User: The target is a bacterial TusA family sulfurtransferase.

Target sequence: MTASDVKENVILVDCINQNCPMPLVNTRATIMKSKKGDIIKVIGTHPQSFEEIPMALDAMGKKIIEKRQEGNKWYIVFEV

Starting minibinder: SDDEDDDDIEFDRILVRTIYRWAEEVAEKAKNGGLSPEEIEELKYVVEILEEWLEEIKAGGELIRVIRLLYDILKEILDD

This is the structural model for those sequences.
Amino acid sequence: MTASDVKENVILVDCINQNCPMPLVNTRATIMKSKKGDIIKVIGTHPQSFEEIPMALDAMGKKIIEKRQEGNKWYIVFEV
Amino acid sequence: SDDEDDDDIEFDRILVRTIYRWAEEVAEKAKNGGLSPEEIEELKYVVEILEEWLEEIKAGGELIRVIRLLYDILKEILDD
Repeated sequence: MTASDVKENVILVDCINQNCPMPLVNTRATIMKSKKGDIIKVIGTHPQSFEEIPMALDAMGKKIIEKRQEGNKWYIVFEV
Repeated sequence: SDDEDDDDIEFDRILVRTIYRWAEEVAEKAKNGGLSPEEIEELKYVVEILEEWLEEIKAGGELIRVIRLLYDILKEILDD
């Protein structure tokens, strides 16, 4: 499943203008409500979270589908 | 069974470390001038997430003890 195909079925986590620890907290909360195989897209602006969230996901063995930084905004798409 | 989101423990270790560092900052701010309304709302949300997290995590050990300690610390700050 690709990010372009799952936009209508992607769970969005809006962390724009949130600072540490809120993007990571919101991501964990969303994982709690999701099912294995769900696709989550986290968007944000906090630079440190753009490093922390992928590290946490990699440590868990979660599949990061895409991550991208566009100016001061970033997004991370992963499978639960 | 043991399908309690088996890889979430590794995410939870990174998240706990992140919340712990933030909790140190929150405690210092509370002592030095108090928390802003926005910081208080963030604190409330984190406390709620920790409470739900403690209900979801059924395995014992060091992680759950650290999570409970963080919950107790942050709840005391919030109650002030």

Every structure and effect here comes from a computed prediction of the interface, not a measurement.

Binder E56, on helix 2, rests against target M32. How should E56D affect complex formation?

Model: It is predicted to be unaffected. The shorter acid still reaches M32, and the starting design remains the incumbent.

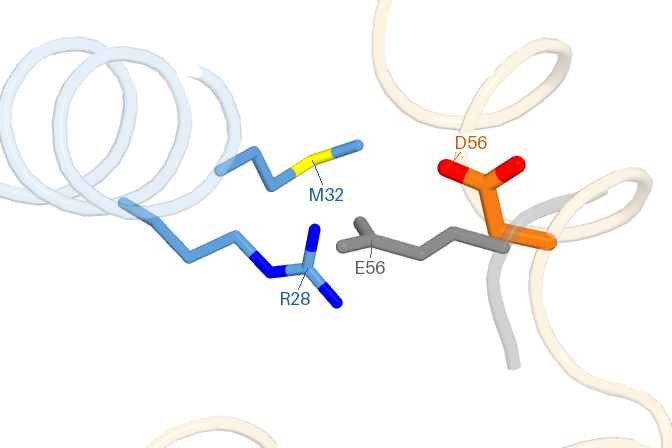
E56D beside target R28 and M32, with the old side chain gray, the new one orange and target residues blue. Each close-up shows one of several predicted models, with close polar atoms joined by dashes; a bond that most other predictions lack is treated as absent in the text.

User: Binder D7 touches target M60, D12 forms a salt bridge with target R28, and E56 meets M32. With D7E, D12A and E56Y, does the binder hold on differently?

Model: Not really, in the prediction. E7 keeps M60, while A12 and Y56 lose steady contact, suggesting the salt bridge is dispensable here.

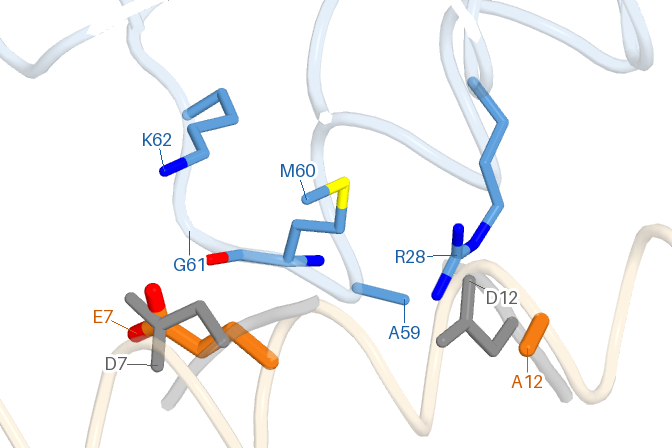
D7E and D12A with target R28 and M60.

User: Binder F11, on helix 1, nestles among target L24, T27, R28, I31, A56, L57 and M60. Would F11H make the binder better?

Model: Probably not; predicted binding looks unchanged. The more polar histidine touches only target A59 and M60. The contacts don't explain why that is tolerated.

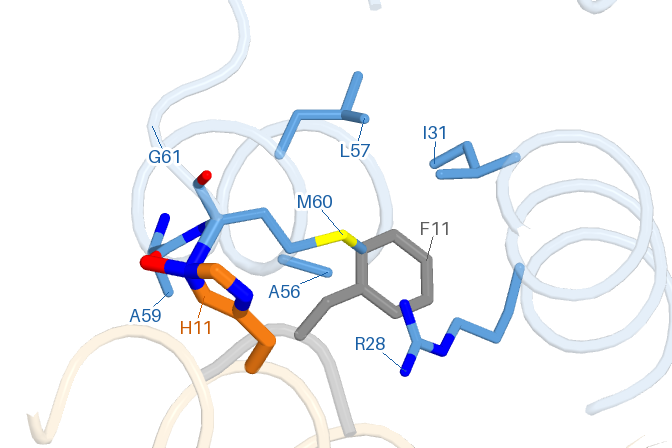
F11H with target I31, A56, A59 and M60.

User: Binder D8 grazes target M60, and E42 lies against target M22. What is the net effect of D8M with E42D?

Model: A large predicted gain in binding, making this mutant the incumbent. M8 settles against target R28, I31 and M32, while D42 has no steady partner. Methionine plausibly suits that largely nonpolar patch better than an acid, though neither replacement is tested alone.

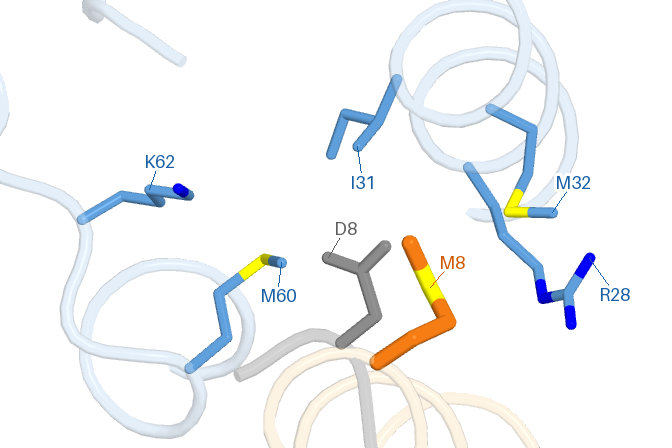
D8M with target R28, I31 and M32.

User: Binder D7 touches target M60, while E38 has no steady contact. What do D7G and E38Q do to complex formation?

Model: They are predicted to leave it unaffected. G7 only brushes M60 and Q38 stays unengaged, so the aspartate's contact seems to matter little.

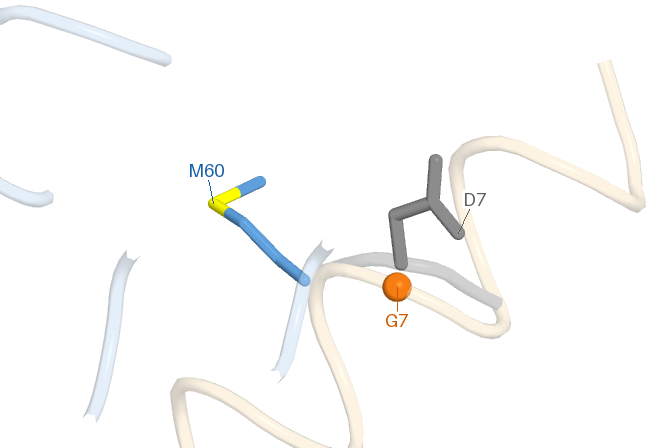
D7G with target M60.

User: Binder E4 grazes target K36, L15 contacts target L24 and V25, and W53 leans on target R28. Do E4P, L15I and W53N change the hold?

Model: Yes, the binder is predicted to lose some hold. P4 has no steady partner, I15 adds R28, and N53 scarcely reaches it. Losing the broad tryptophan ring may hurt, as may placing proline and a beta-branched residue in helix 1.

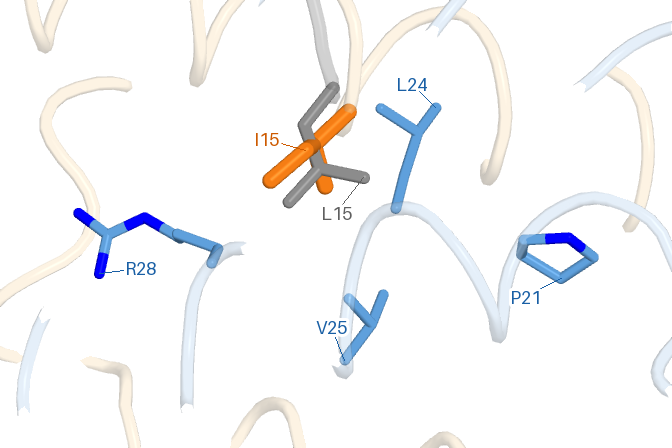
L15I with target L24, V25 and R28.

User: Binder E10 touches target A59, while binder E25 and loop residue G34 lack steady contacts. Would E10R, E25R and G34L improve the binder?

Model: Probably, yes; predicted binding improves, and this becomes the incumbent. R10 keeps A59, R25 grazes target C20, and L34 stays unengaged. Binder W22 gains a hydrogen bond to the C20 backbone. That bond or the acidic binder's reduced negative charge might help, but no single replacement can be credited.

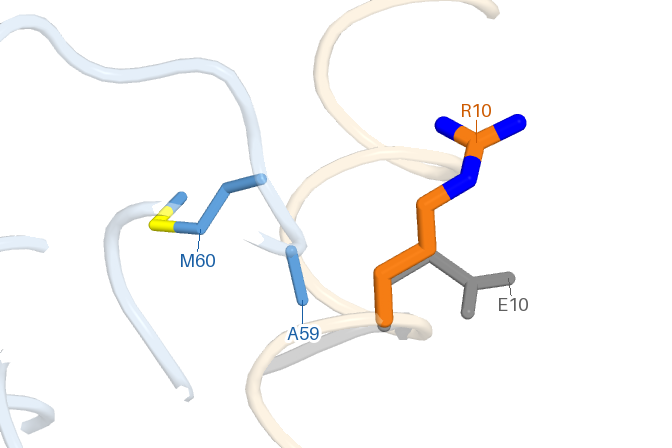
E10R with target A59 and M60.

User: Binder T18 sits against target P21, L24 and E52. What is the net effect of T18I?

Model: No net effect is predicted. I18 keeps P21 and E52 but leaves L24, so greater hydrophobicity may be offset by lost packing.

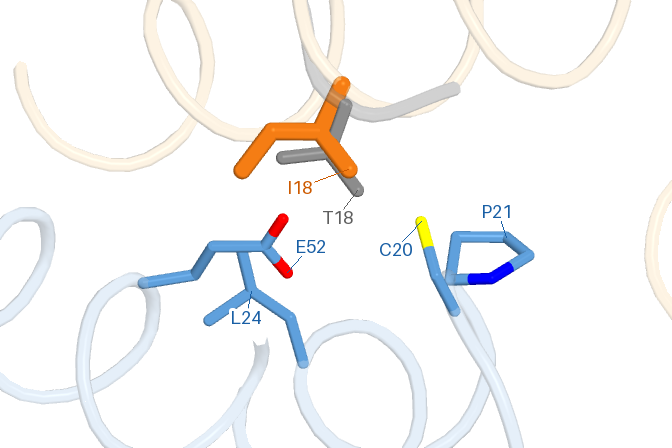
T18I with target P21, L24 and E52.

User: Binder M8 contacts target R28, I31 and M32, F11 fills the neighboring hollow, and I19 touches target P21. How should M8E, F11M and I19Y affect complex formation?

Model: It is predicted to be strongly disfavored, with no reliable bound arrangement to inspect. Returning an acid to position 8 could spoil nonpolar packing, though the other replacements may contribute.

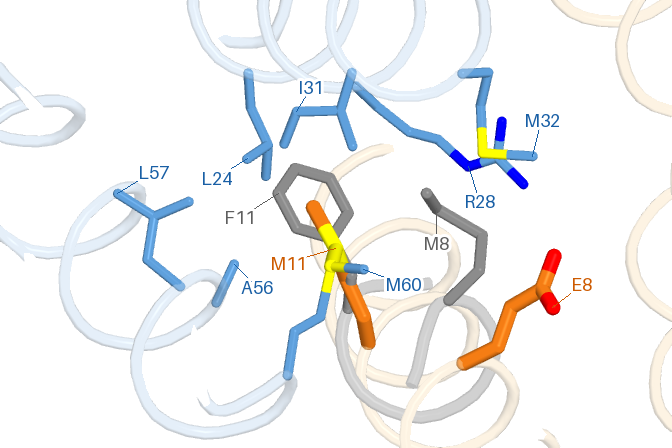
F11M and M8E with target R28, I31, M32 and M60.

User: Binder L15 contacts target L24, V25 and R28, and I49 also meets V25. Does a mutant with L15Y and I49L hold on differently?

Model: Not really; the modelled hold is as before. Both new residues keep those partners, suggesting room for a ring at position 15, although some nearby contacts slip.

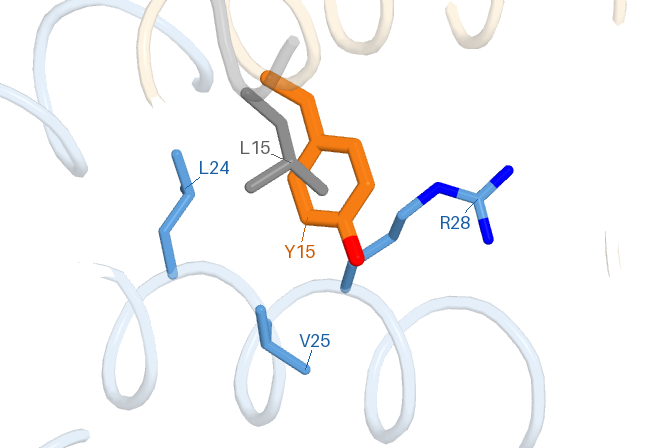
L15Y with target L24, V25 and R28.

User: Binder D12 pairs with target R28, I14 covers target M55 and A56, and L15 spans target L24, V25 and R28. Would D12L, I14D and L15I be an improvement?

Model: Probably not; predicted binding looks far worse, and the binder cannot be placed with confidence. Since losing the salt bridge is tolerated in an earlier mutant, a charge facing nonpolar M55 and A56 is a likelier culprit. L15I also remains suspect, appearing in a second losing mutant.

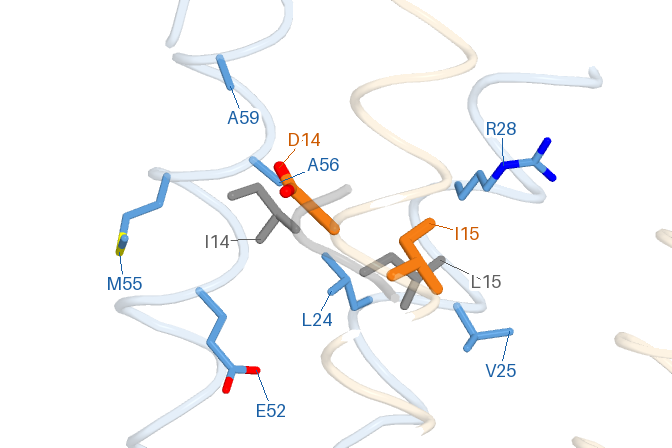
L15I and I14D with target L24, V25, M55 and A56.

User: Binder F11 occupies its hollow, Y45 lies on target M22 and V25, and V46 skims target P21 and M22. What is the net effect of F11L, Y45W and V46F?

Model: A large predicted loss in binding, leaving no trustworthy contacts to read. The bulkier rings may crowd the surface around M22, but their effect cannot be separated from that of F11L.

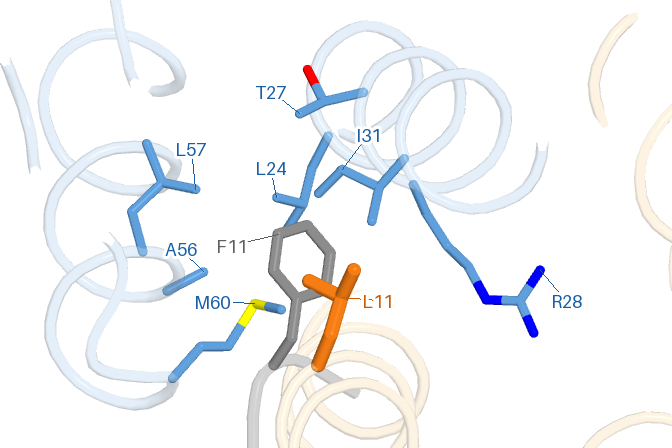
F11L with target L24, I31, A56 and M60.

User: Binder I49, on helix 2, touches target V25. What does I49M do to complex formation?

Model: It is predicted to be favored, and this mutant becomes the incumbent. M49 still contacts just V25. Its flexible, unbranched side chain may fit more comfortably there or support the helix better.

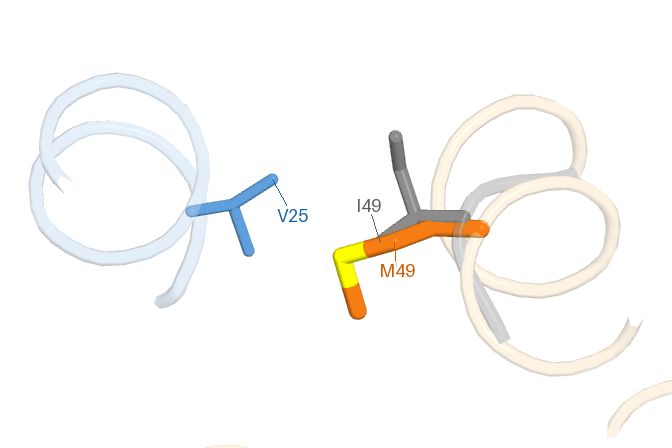
I49M with target V25.

User: Binder R10 rests on target A59. Does R10H alter the hold?

Model: Not appreciably, by the prediction. H10 keeps A59, suggesting this contact does not need arginine's length or full positive charge.

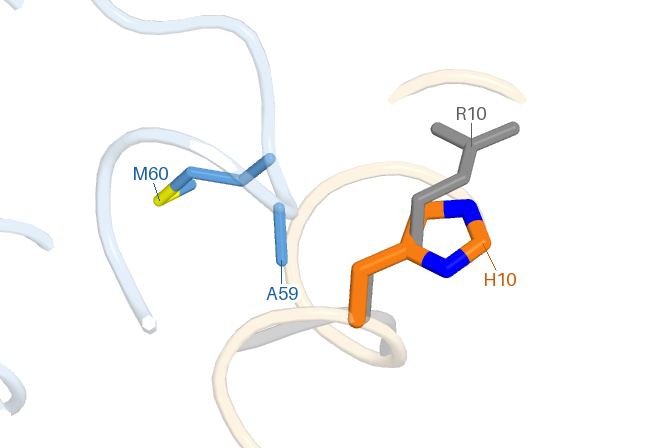
R10H with target A59 and M60.

User: Binder D7 meets target M60, and M49 meets V25. Binder T18 touches target P21 and L24 and hydrogen bonds to target E52. Would D7G, T18I and M49F make the binder better?

Model: Probably, yes; a predicted gain makes this the incumbent. F49 spreads across target V25, R28 and A29, I18 keeps P21 and E52 without the hydrogen bond, and G7 skims A59 and M60. Binder R10 gains a hydrogen bond to the A59 backbone, while M8 trades I31 and M32 for M60. The ring's wider reach is a plausible cause, since D7G and T18I look neutral earlier, though in different backgrounds.

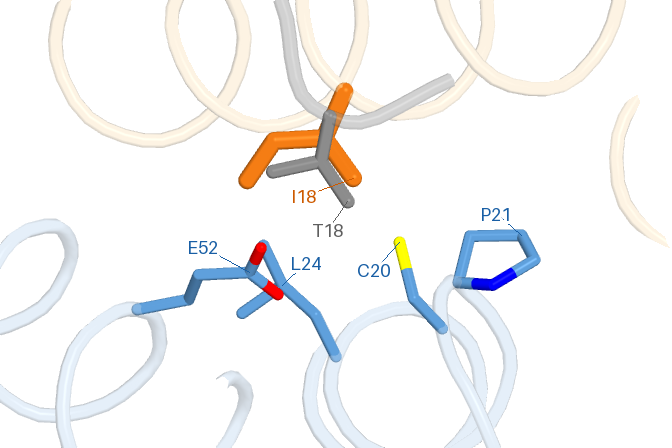
T18I with target C20, P21, L24 and E52.

User: Binder I19 now lies against target V25. What is the net effect of I19V?

Model: No net change in binding is expected. The smaller valine only brushes target P21 and V25, so close packing here appears optional.

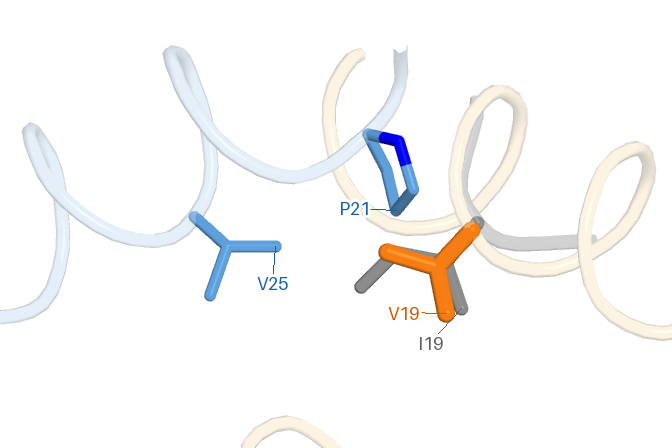
I19V with target P21 and V25.

User: Binder D3 has no steady partner, E4 grazes target K36, and W22 rests on target P21. How should D3P, E4L and W22A affect complex formation?

Model: It is predicted to be strongly disfavored. P3 stays unengaged, L4 skims target M60 and K62, and A22 hardly reaches P21. Aromatic rings stack well against proline, so losing tryptophan is a likely cause, although the changes at the start of helix 1 may contribute.

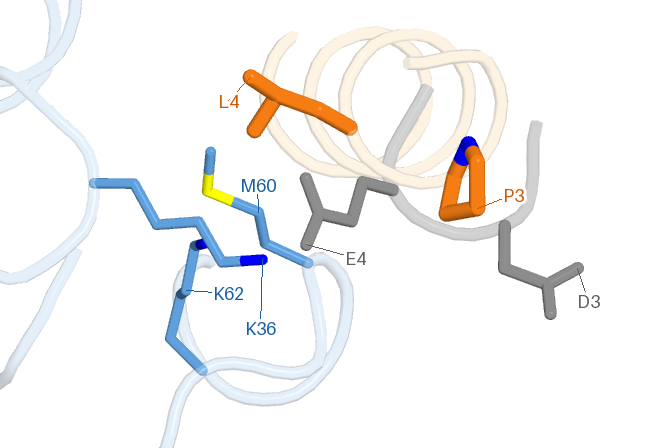
E4L and D3P with target K36, M60 and K62.

User: Binder I19 touches target V25, and E38 lacks a steady contact. Does pairing I19V with E38Q change the hold?

Model: Not really; it is predicted to stay the same. V19 again makes only glancing contact and Q38 nothing steady, consistent with both positions being peripheral.

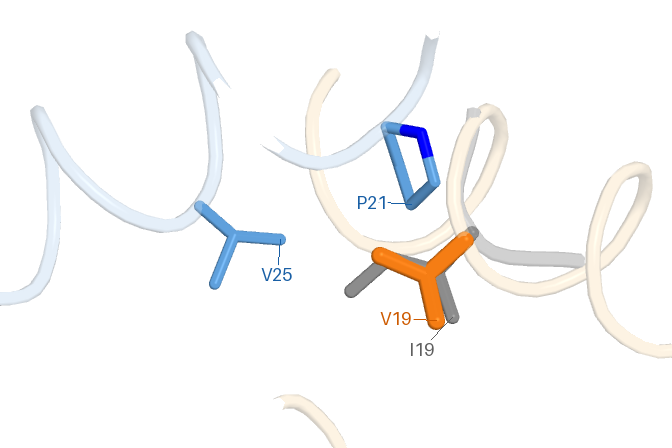
I19V beside target P21 and V25.

User: Binder E4 grazes target K36, D42 now touches target M22, and E56 meets target M32. Would E4D, D42T and E56T improve the binder?

Model: Probably not; predicted binding looks unchanged. D4 and T42 keep those partners while T56 lets go of M32, again suggesting that contact adds little.

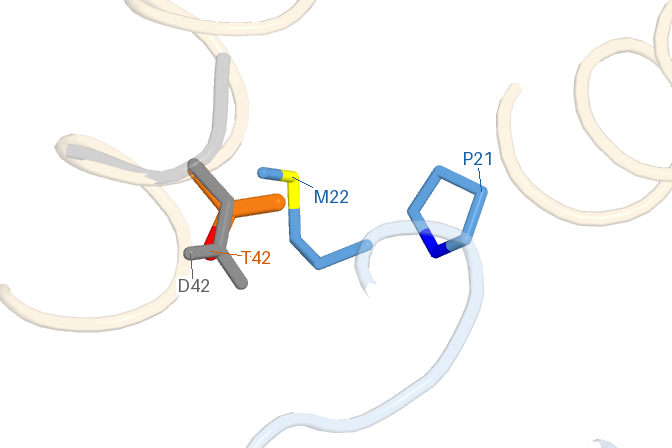
D42T with target P21 and M22.

User: Which design is best overall, and what does this target want from a binder?

Model: The best carries D7G, D8M, E10R, T18I, E25R, G34L, E42D and I49F. It has a confidently modelled interface and is predicted to bind far better than the start.

Final sequence: SDDEDDGMIRFDRILVRIIYRWAERVAEKAKNGLLSPEEIEDLKYVVEFLEEWLEEIKAGGELIRVIRLLYDILKEILDD

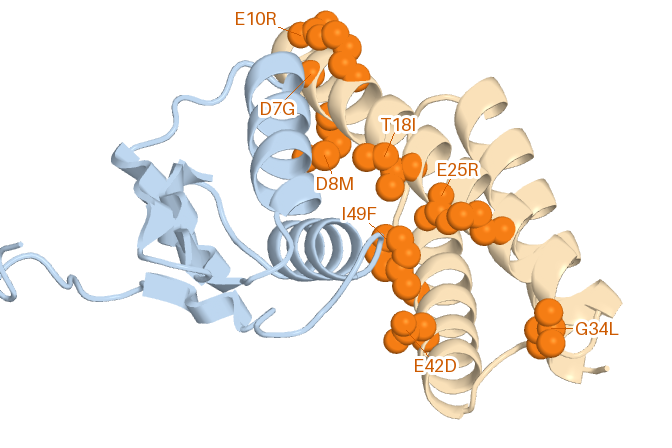
The final complex, with the target pale blue, the binder pale orange and side chains that differ from the start as orange spheres.

The predictions favor a largely nonpolar face built from both binder helices. On helix 1, that means methionine at 8 near target R28, hydrophobic side chains at 14 and 15 against target M55, A56, L24 and V25, and tryptophan at 22 over target P21. Binder F11 fills the central hollow, although histidine is tolerated in the starting design.

On helix 2, they favor keeping tyrosine at 45, which covers target M22 and V25 and hydrogen bonds to target N26. Position 49 suits methionine, the only gain traced to a single replacement, or phenylalanine as in the best design. Binder positions 7, 38 and 56 appear permissive.

The predictions argue against acids at binder positions 8 and 14, extra bulk at 45 and 46, small residues in place of W22 or W53, and prolines early in helix 1. Each of these warnings is an inference from mutants carrying several replacements.